# Designing a minibinder against a STAS/SEC14 domain-containing protein

Target, a STAS/SEC14 domain-containing protein from Flammeovirgaceae (possibly one domain of it): MKEKRTILFAGDTITIVVHEALALMEVIYYGFTTMEEFKKAWEIILDSDLNQIKVEKMLLDQNFMHVKHEAFSWWMDNWYPRASKKFNFFGNKNIAIVAAVNFVADFQTKEDVMKIRSKCPKLKVEIFGNYDSAVRWLKK

Starting minibinder, 63 residues: SAELRRILRMFERKAARYERERDRYFRENPGSPDAAEARYYFRVNIGRQENFIEIAEELLEAE

The two are predicted to dock like this:
Amino acid sequence: MKEKRTILFAGDTITIVVHEALALMEVIYYGFTTMEEFKKAWEIILDSDLNQIKVEKMLLDQNFMHVKHEAFSWWMDNWYPRASKKFNFFGNKNIAIVAAVNFVADFQTKEDVMKIRSKCPKLKVEIFGNYDSAVRWLKK
Amino acid sequence: SAELRRILRMFERKAARYERERDRYFRENPGSPDAAEARYYFRVNIGRQENFIEIAEELLEAE
Repeated sequence: MKEKRTILFAGDTITIVVHEALALMEVIYYGFTTMEEFKKAWEIILDSDLNQIKVEKMLLDQNFMHVKHEAFSWWMDNWYPRASKKFNFFGNKNIAIVAAVNFVADFQTKEDVMKIRSKCPKLKVEIFGNYDSAVRWLKK
Repeated sequence: SAELRRILRMFERKAARYERERDRYFRENPGSPDAAEARYYFRVNIGRQENFIEIAEELLEAE
């Protein structure tokens, strides 16, 4: 039988797919993302019942991500605290990040990962150079 | 459903847009020193839209 896949969000530059058999959510960036779309996508994740969907793993594909610097600040200062409080969202979850080709976005991501690791030591966050390596790590 | 068909059309339009941009890039930039990077960029992004199309079509068939 085919693995059930669903589309949680389909924006202009962000698509979110859930792979139920893998307990995996993919957040895929492909373009210049407005602050409005970035927030909309992440608010949909926050509003989702991740336990009912059984999401235990996340893949953030940032390979072609282009976001404003303010997106990283909003995510870290506004979204992450709410998600952490509401669901203990990052506790006991594995997060794989596919590195951005954009140097500024890649550098900002590495800084955010260091901050997350410091704040939530139970969270496993790793950065990968390509999608296949990220998926292989998540399947372990 | 109407929403799934809207999403499918959106992914189809995106794939077509990337294909047109690819064709325009190579037409306007013959011998580009960035040709390999451009081929990778377009291949990956077209492939992503095609995968999303497949997912949307599978969901429509399950209805």

The site spans target strands bearing R5, T6, I7, A10, T15, V17, I28 and D61, and loops bearing G11, D12, T13, Y30, N63 and F64. The binder meets it with two helices, and all mutations are in the binder. Every structure and outcome here is computed, with no experimental check.

## 1. V44I and F52N

On helix 2, V44 touches target F64, while F52 rests against target T15, V17, I28 and Y30. What happens with isoleucine at 44 and asparagine at 52?

Prediction: The modelled interface deteriorates sharply, and the variant has no reliable placement. Taking a ring off a largely nonpolar patch is a plausible cause, though V44I may contribute.

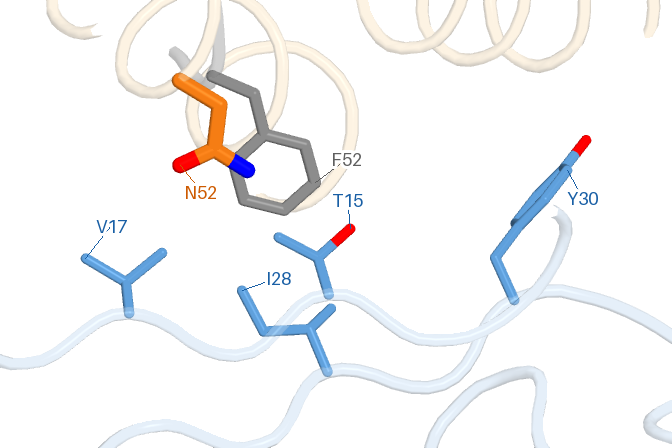
F52N beside target T15, V17, I28 and Y30, with the old side chain gray, the new one orange and target residues blue. Only one of the repeated predictions is pictured each time, with dashes for its possible hydrogen bonds; only those that persist from model to model count as bonds in the text.

## 2. Y41V

Y41, on helix 2 of the starting design, lies against target F64. Can valine take its place?

Prediction: The mutation is expected to reduce affinity. No clear binding arrangement emerges, perhaps because valine lacks the reach and flat surface of a ring.

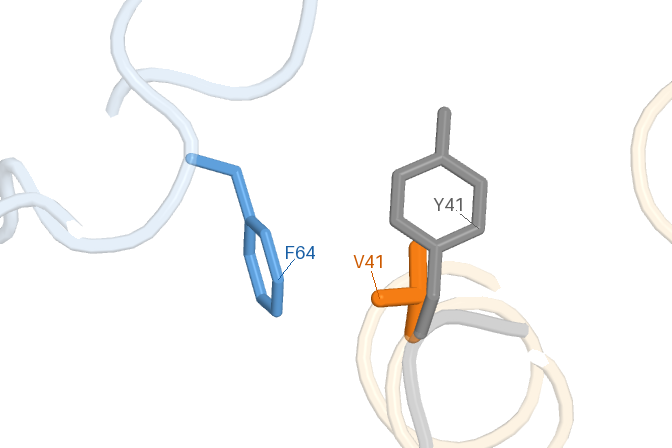
Y41V near target F64.

## 3. F11L

F11 on helix 1 contacts target I7 and T15. How does leucine, also hydrophobic, compare?

Prediction: The predicted effect is strongly negative, so the starting design stays. The binder's position becomes uncertain, suggesting that hydrophobicity alone does not replace the ring's shape.

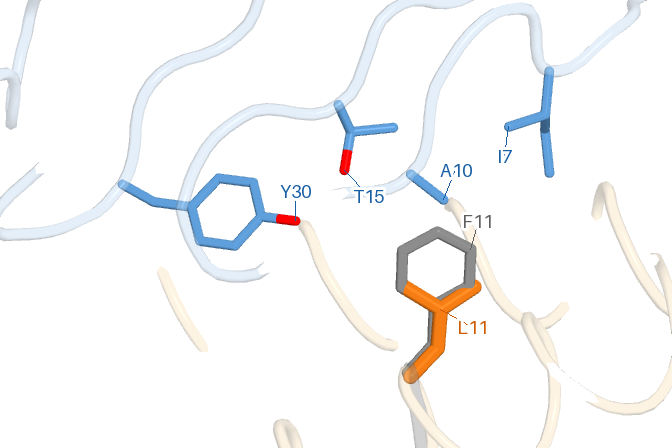
F11L, overlaid on the earlier design's pose, with target I7, A10, T15 and Y30.

## 4. V44T

V44 sits against target F64. What follows when threonine replaces one of its methyl groups with a hydroxyl?

Prediction: The modelled interface improves, and V44T is carried forward. T44 still touches target F64, so the contacts do not explain the gain. A similar shape with more polarity may suit this spot beside a loop.

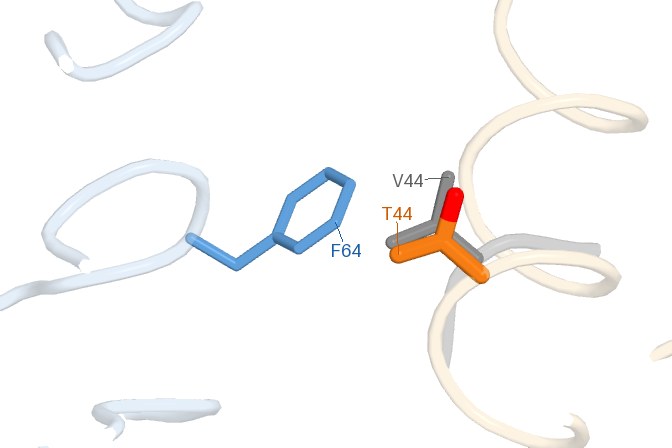
V44T next to target F64.

## 5. E54D and I55V

In the best design so far, helix 2 residue E54 forms a salt bridge with target K2, and I55 meets target R5, I7 and V17. What does trimming a carbon from each do?

Prediction: The pair is predicted to destabilize the complex severely and is dropped. The variant cannot be placed with confidence. Shorter reach could matter at either position, but the two effects cannot be separated.

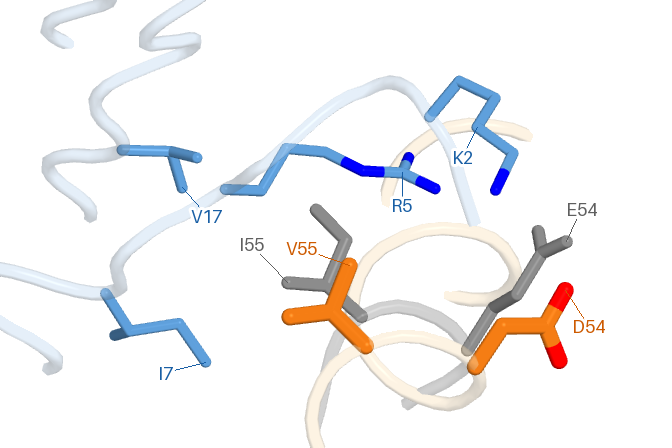
I55V and E54D with target K2, R5, I7 and V17.

## 6. R48F and L59Q

On helix 2, R48 forms a salt bridge with target D61 and touches target I28 and F64, while L59 now contacts target T6. How do phenylalanine at 48 and glutamine at 59 fare?

Prediction: Together they are expected to enhance affinity, and both are kept. F48 gives up the salt bridge and lies against target I28 and Y30. Q59 retains the T6 contact and hydrogen-bonds to the backbone of target I7, which a leucine side chain cannot do. Binder E54 also gains a salt bridge with target R5, and binder I55 reaches target T6. Either mutation, or both, could supply the benefit.

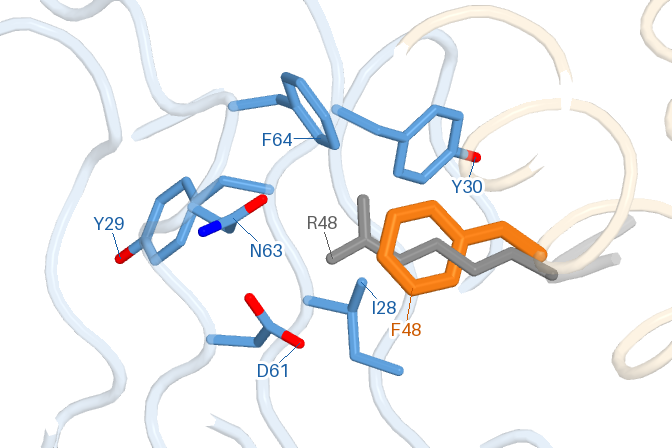
R48F among target I28, Y29, Y30, D61, N63 and F64.

## 7. F11N

F11 now rests on target I7 and A10. What if it becomes a small, polar asparagine?

Prediction: The modelled interaction gets weaker, so F11 remains. N11 makes no lasting contact. Although binder I7 reaches target I7, binder F52 loses target V17 and binder I55 loses target T6. The ring may therefore help seat both helices.

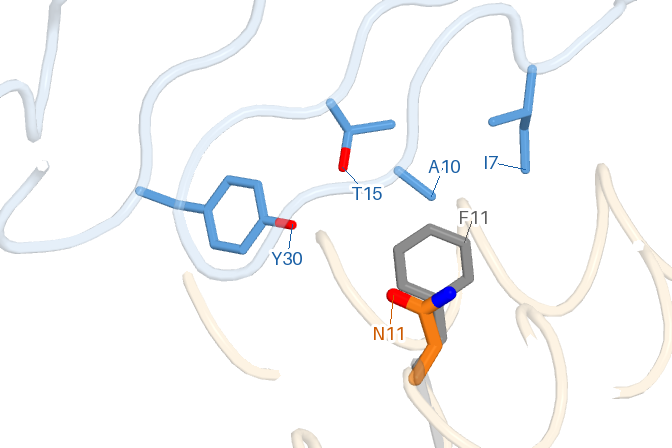
F11N with target I7, A10, T15 and Y30.

## 8. T44Y and F52K

T44 touches target F64, and F52 covers target T15, V17, I28 and Y30. What is the effect of tyrosine at 44 with lysine at 52?

Prediction: Affinity is expected to fall steeply, and neither mutation is kept. No dependable pose results. Burying a charge on the nonpolar patch is probably costly, and tyrosine may also crowd target F64.

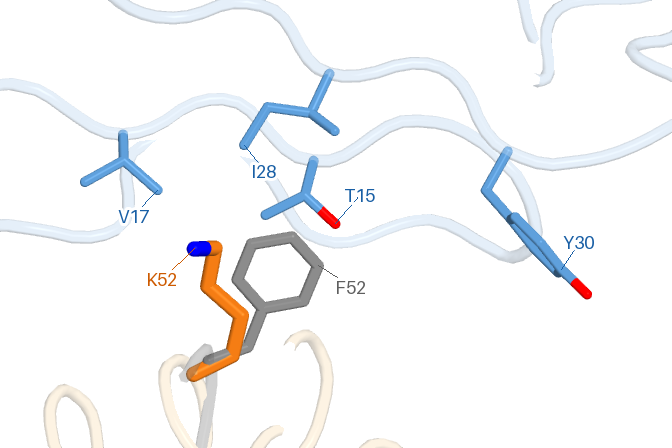
F52K beside target T15, V17, I28 and Y30.

## 9. F48L

F48 lies against target I28 and Y30. Does exchanging its ring for leucine matter?

Prediction: Predicted affinity is essentially unchanged, and F48 stays. Leucine touches the same two residues, suggesting that this packing does not require an aromatic ring.

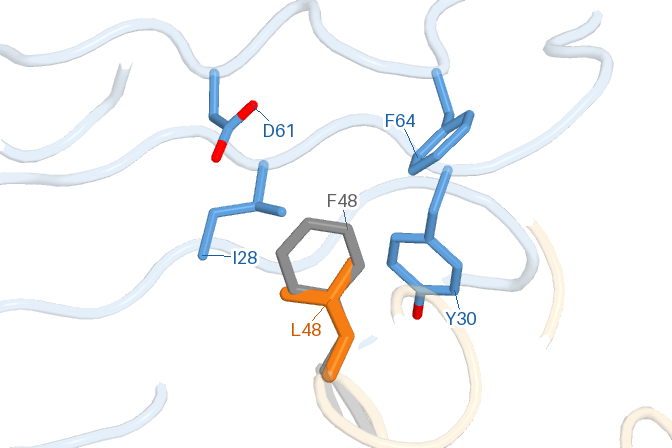
F48L with target I28, Y30, D61 and F64.

## 10. Y41R and E58F

Y41 contacts target F64, and E58, farther along helix 2, forms a salt bridge with target R5. What do arginine at 41 and phenylalanine at 58 bring?

Prediction: The predicted effect is strongly negative, and the variant is set aside. R41 still touches target F64, as binder F48 now does, but F58 has no stable partner. Binder Y40 also loses its hydrogen bond to target N63. The missing polar interactions may explain the result, though neither mutation is isolated.

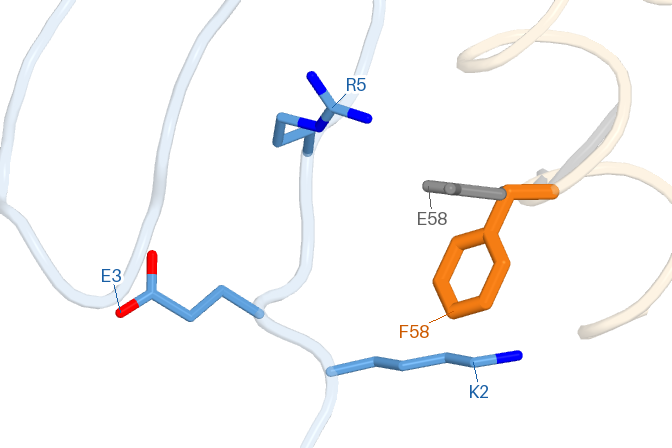
E58F near target K2, E3 and R5.

## 11. E54W

E54 pairs its negative charge with target R5. How does tryptophan serve here?

Prediction: The mutation is predicted to destabilize the complex, so E54 is retained. W54 only grazes target R5, and binder I55 loses target T6. Tryptophan can stack against arginine, but here it apparently cannot make up for the salt bridge.

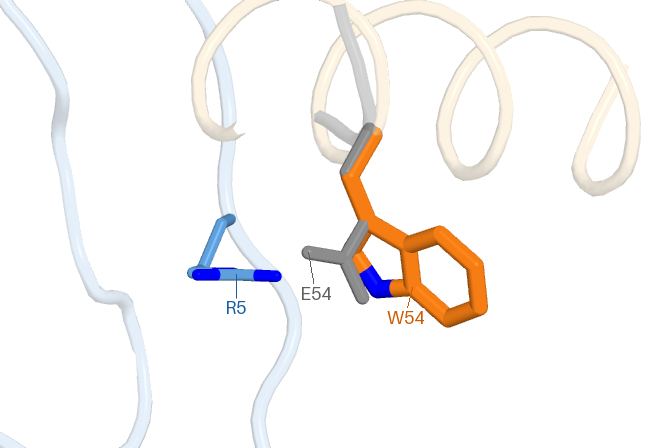
E54W beside target R5.

## 12. I55L

I55 nestles among target R5, T6, I7 and V17. What happens with its isomer, leucine?

Prediction: The modelled interaction gets much weaker, and the mutation is discarded. The binder has no convincing placement. Since size is unchanged, branching at the beta carbon, next to the backbone, may be what fits these strands.

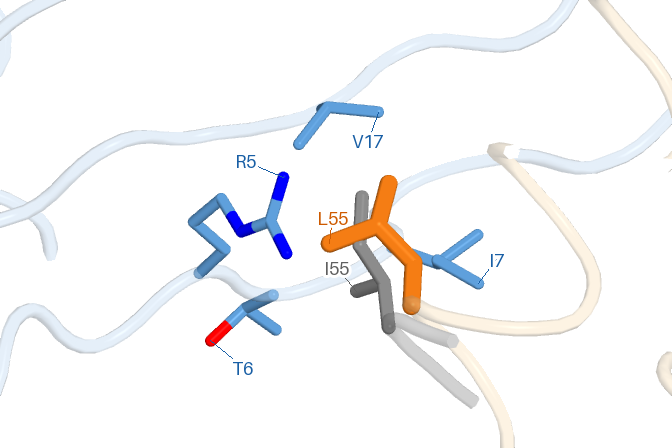
I55L among target R5, T6, I7 and V17.

## 13. Y41M

Y41 leans on target F64. Can flexible methionine do the same job?

Prediction: The modelled interface deteriorates greatly, leaving Y41 in place. M41 holds no consistent contact. Binder F48 picks up target F64, but binder N51 loses its hydrogen bond to target R5, and binder I55 loses target T6. Taken with Y41V, this suggests that tyrosine's ring suits F64 better than a non-aromatic hydrophobic group.

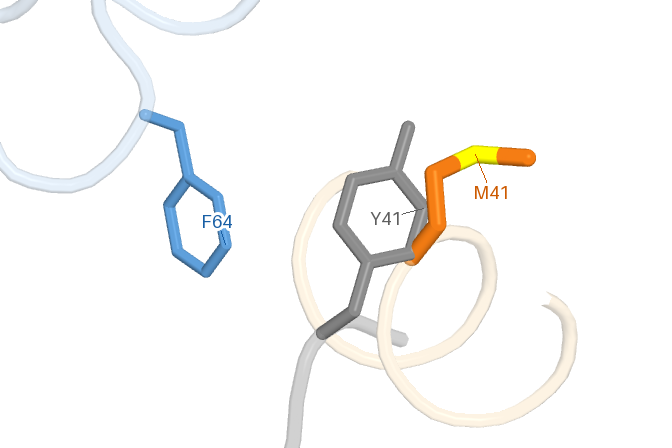
Y41M near target F64.

## 14. F48Y and N51V

F48 touches target I28 and Y30, and N51, a helical turn away, hydrogen-bonds to target R5. What comes of tyrosine at 48 with valine at 51?

Prediction: The predicted effect is about neutral, and the best design so far stands. Y48 keeps the packing and adds a hydrogen bond to target D61, while V51 scarcely reaches target R5. The bond gained may offset the bond lost, or neither may matter much.

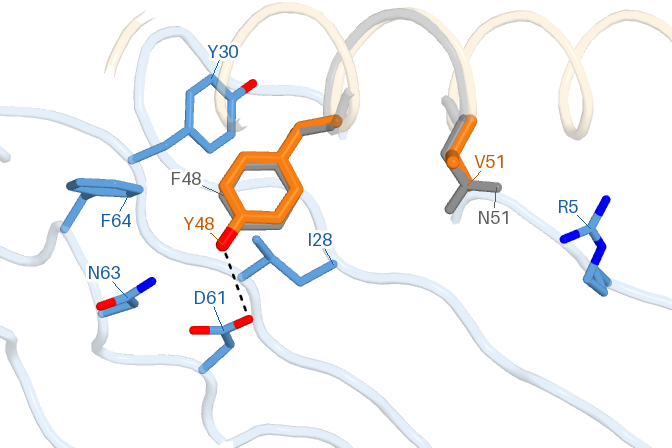
F48Y and N51V with target R5, I28, Y30, D61, N63 and F64.

## 15. F48H

With F48 still against target I28 and Y30, how does histidine's smaller, more polar ring compare?

Prediction: F48H is predicted to stabilize the complex and is carried forward. H48 touches only target I28, while binder Q49 takes up contact with target Y30. A polar ring may suit the neighborhood of target D61, although no bond to it appears.

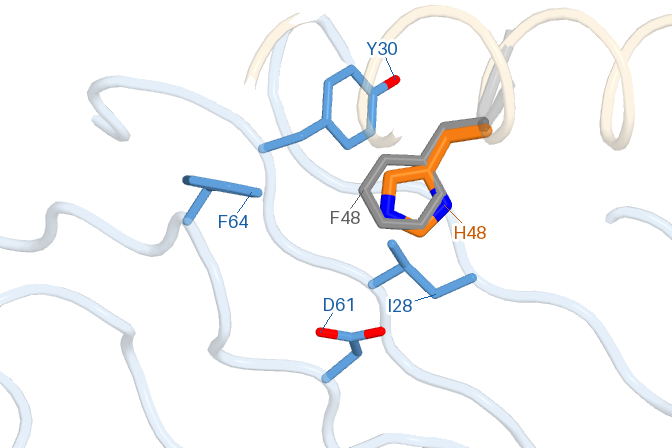
F48H with target I28, Y30, D61 and F64.

## 16. T44Q and E58N

T44 contacts target F64, and E58 pairs with target R5. What if both become neutral amides?

Prediction: The pair is expected to reduce affinity and is not adopted. Q44 still touches target F64, whereas N58 finds no regular partner. The lost salt bridge is a likely cause, though T44Q may share responsibility.

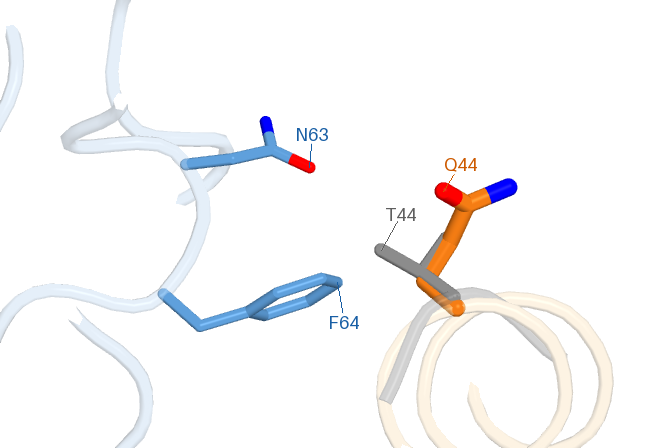
T44Q beside target N63 and F64.

## 17. A15L and I55V

A15 on helix 1 has no persistent target contact, while I55 meets target R5, T6, I7 and V17. What results from leucine at 15 and valine at 55?

Prediction: The modelled interaction gets stronger, and both mutations are kept. V55, beta-branched like isoleucine, preserves those contacts, and L15 still has no target partner. Binder Y40 gains packing against target N63, while binder F11 loses target A10 and binder Q49 loses target Y30. Leucine might support the binder's own fold, but neither mutation can be credited alone. Valine's tolerance here suggests that variant 5 suffered from E54D or from its different background.

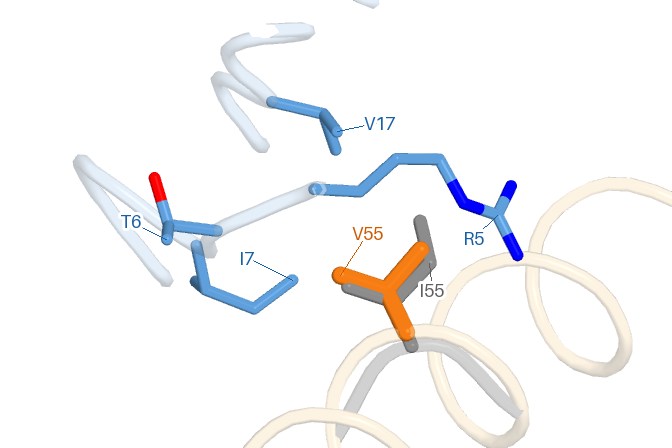
I55V among target R5, T6, I7 and V17.

## 18. Y40R and Q59A

On helix 2, Y40 touches target N63 and F64 and hydrogen-bonds to N63. Q59 contacts target T6 and bonds to the backbone of target I7. How do arginine at 40 and alanine at 59 fare?

Prediction: The pair is expected to reduce affinity greatly and is rejected. R40 only brushes target F64, and A59 makes no sustained contact. Losing packing and hydrogen bonds at both ends of the site probably explains this, though each mutation's share is unknown.

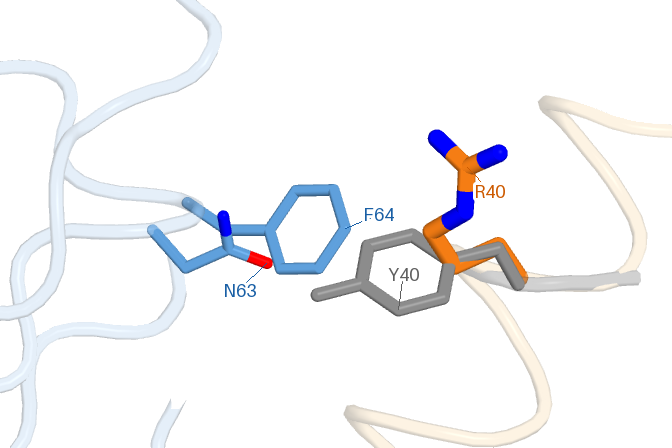
Y40R near target N63 and F64.

## The final design

The best design overall is variant 17, which carries A15L, V44T, R48H, I55V and L59Q. Its modelled interface is confidently placed and far better than that of the starting design.

Final sequence: SAELRRILRMFERKLARYERERDRYFRENPGSPDAAEARYYFRTNIGHQENFIEVAEEQLEAE

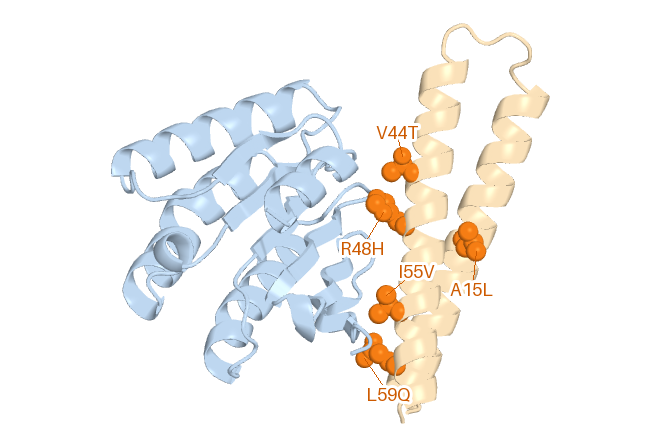
The final complex, with the target pale blue, the binder pale orange and side chains that differ from the start as orange spheres.

## What this target wants from a binder

The predictions favor a hydrophobic center: binder F52 over target T15, V17, I28 and Y30, binder F11 against target I7 and T15, and beta-branched valine or isoleucine at 55. Around target F64, they favor binder tyrosines at 40 and 41 and a compact threonine at 44. Binder position 48 accepts several side chains, with histidine the best of those tried.

Polar contacts surround this center. Binder E54 and E58 pair with target R5, and binder Q59 bonds to the backbone of target I7. Binder K14 and Y18 hydrogen-bond to the target's loops, though neither was varied.

The predictions argue against replacing the rings at 11 and 41, and against leucine at 55 or tryptophan at 54. Polar residues at 52, loss of the acid at 58, and loss of Y40 with Q59 also look unfavorable, though that evidence comes only from paired mutations.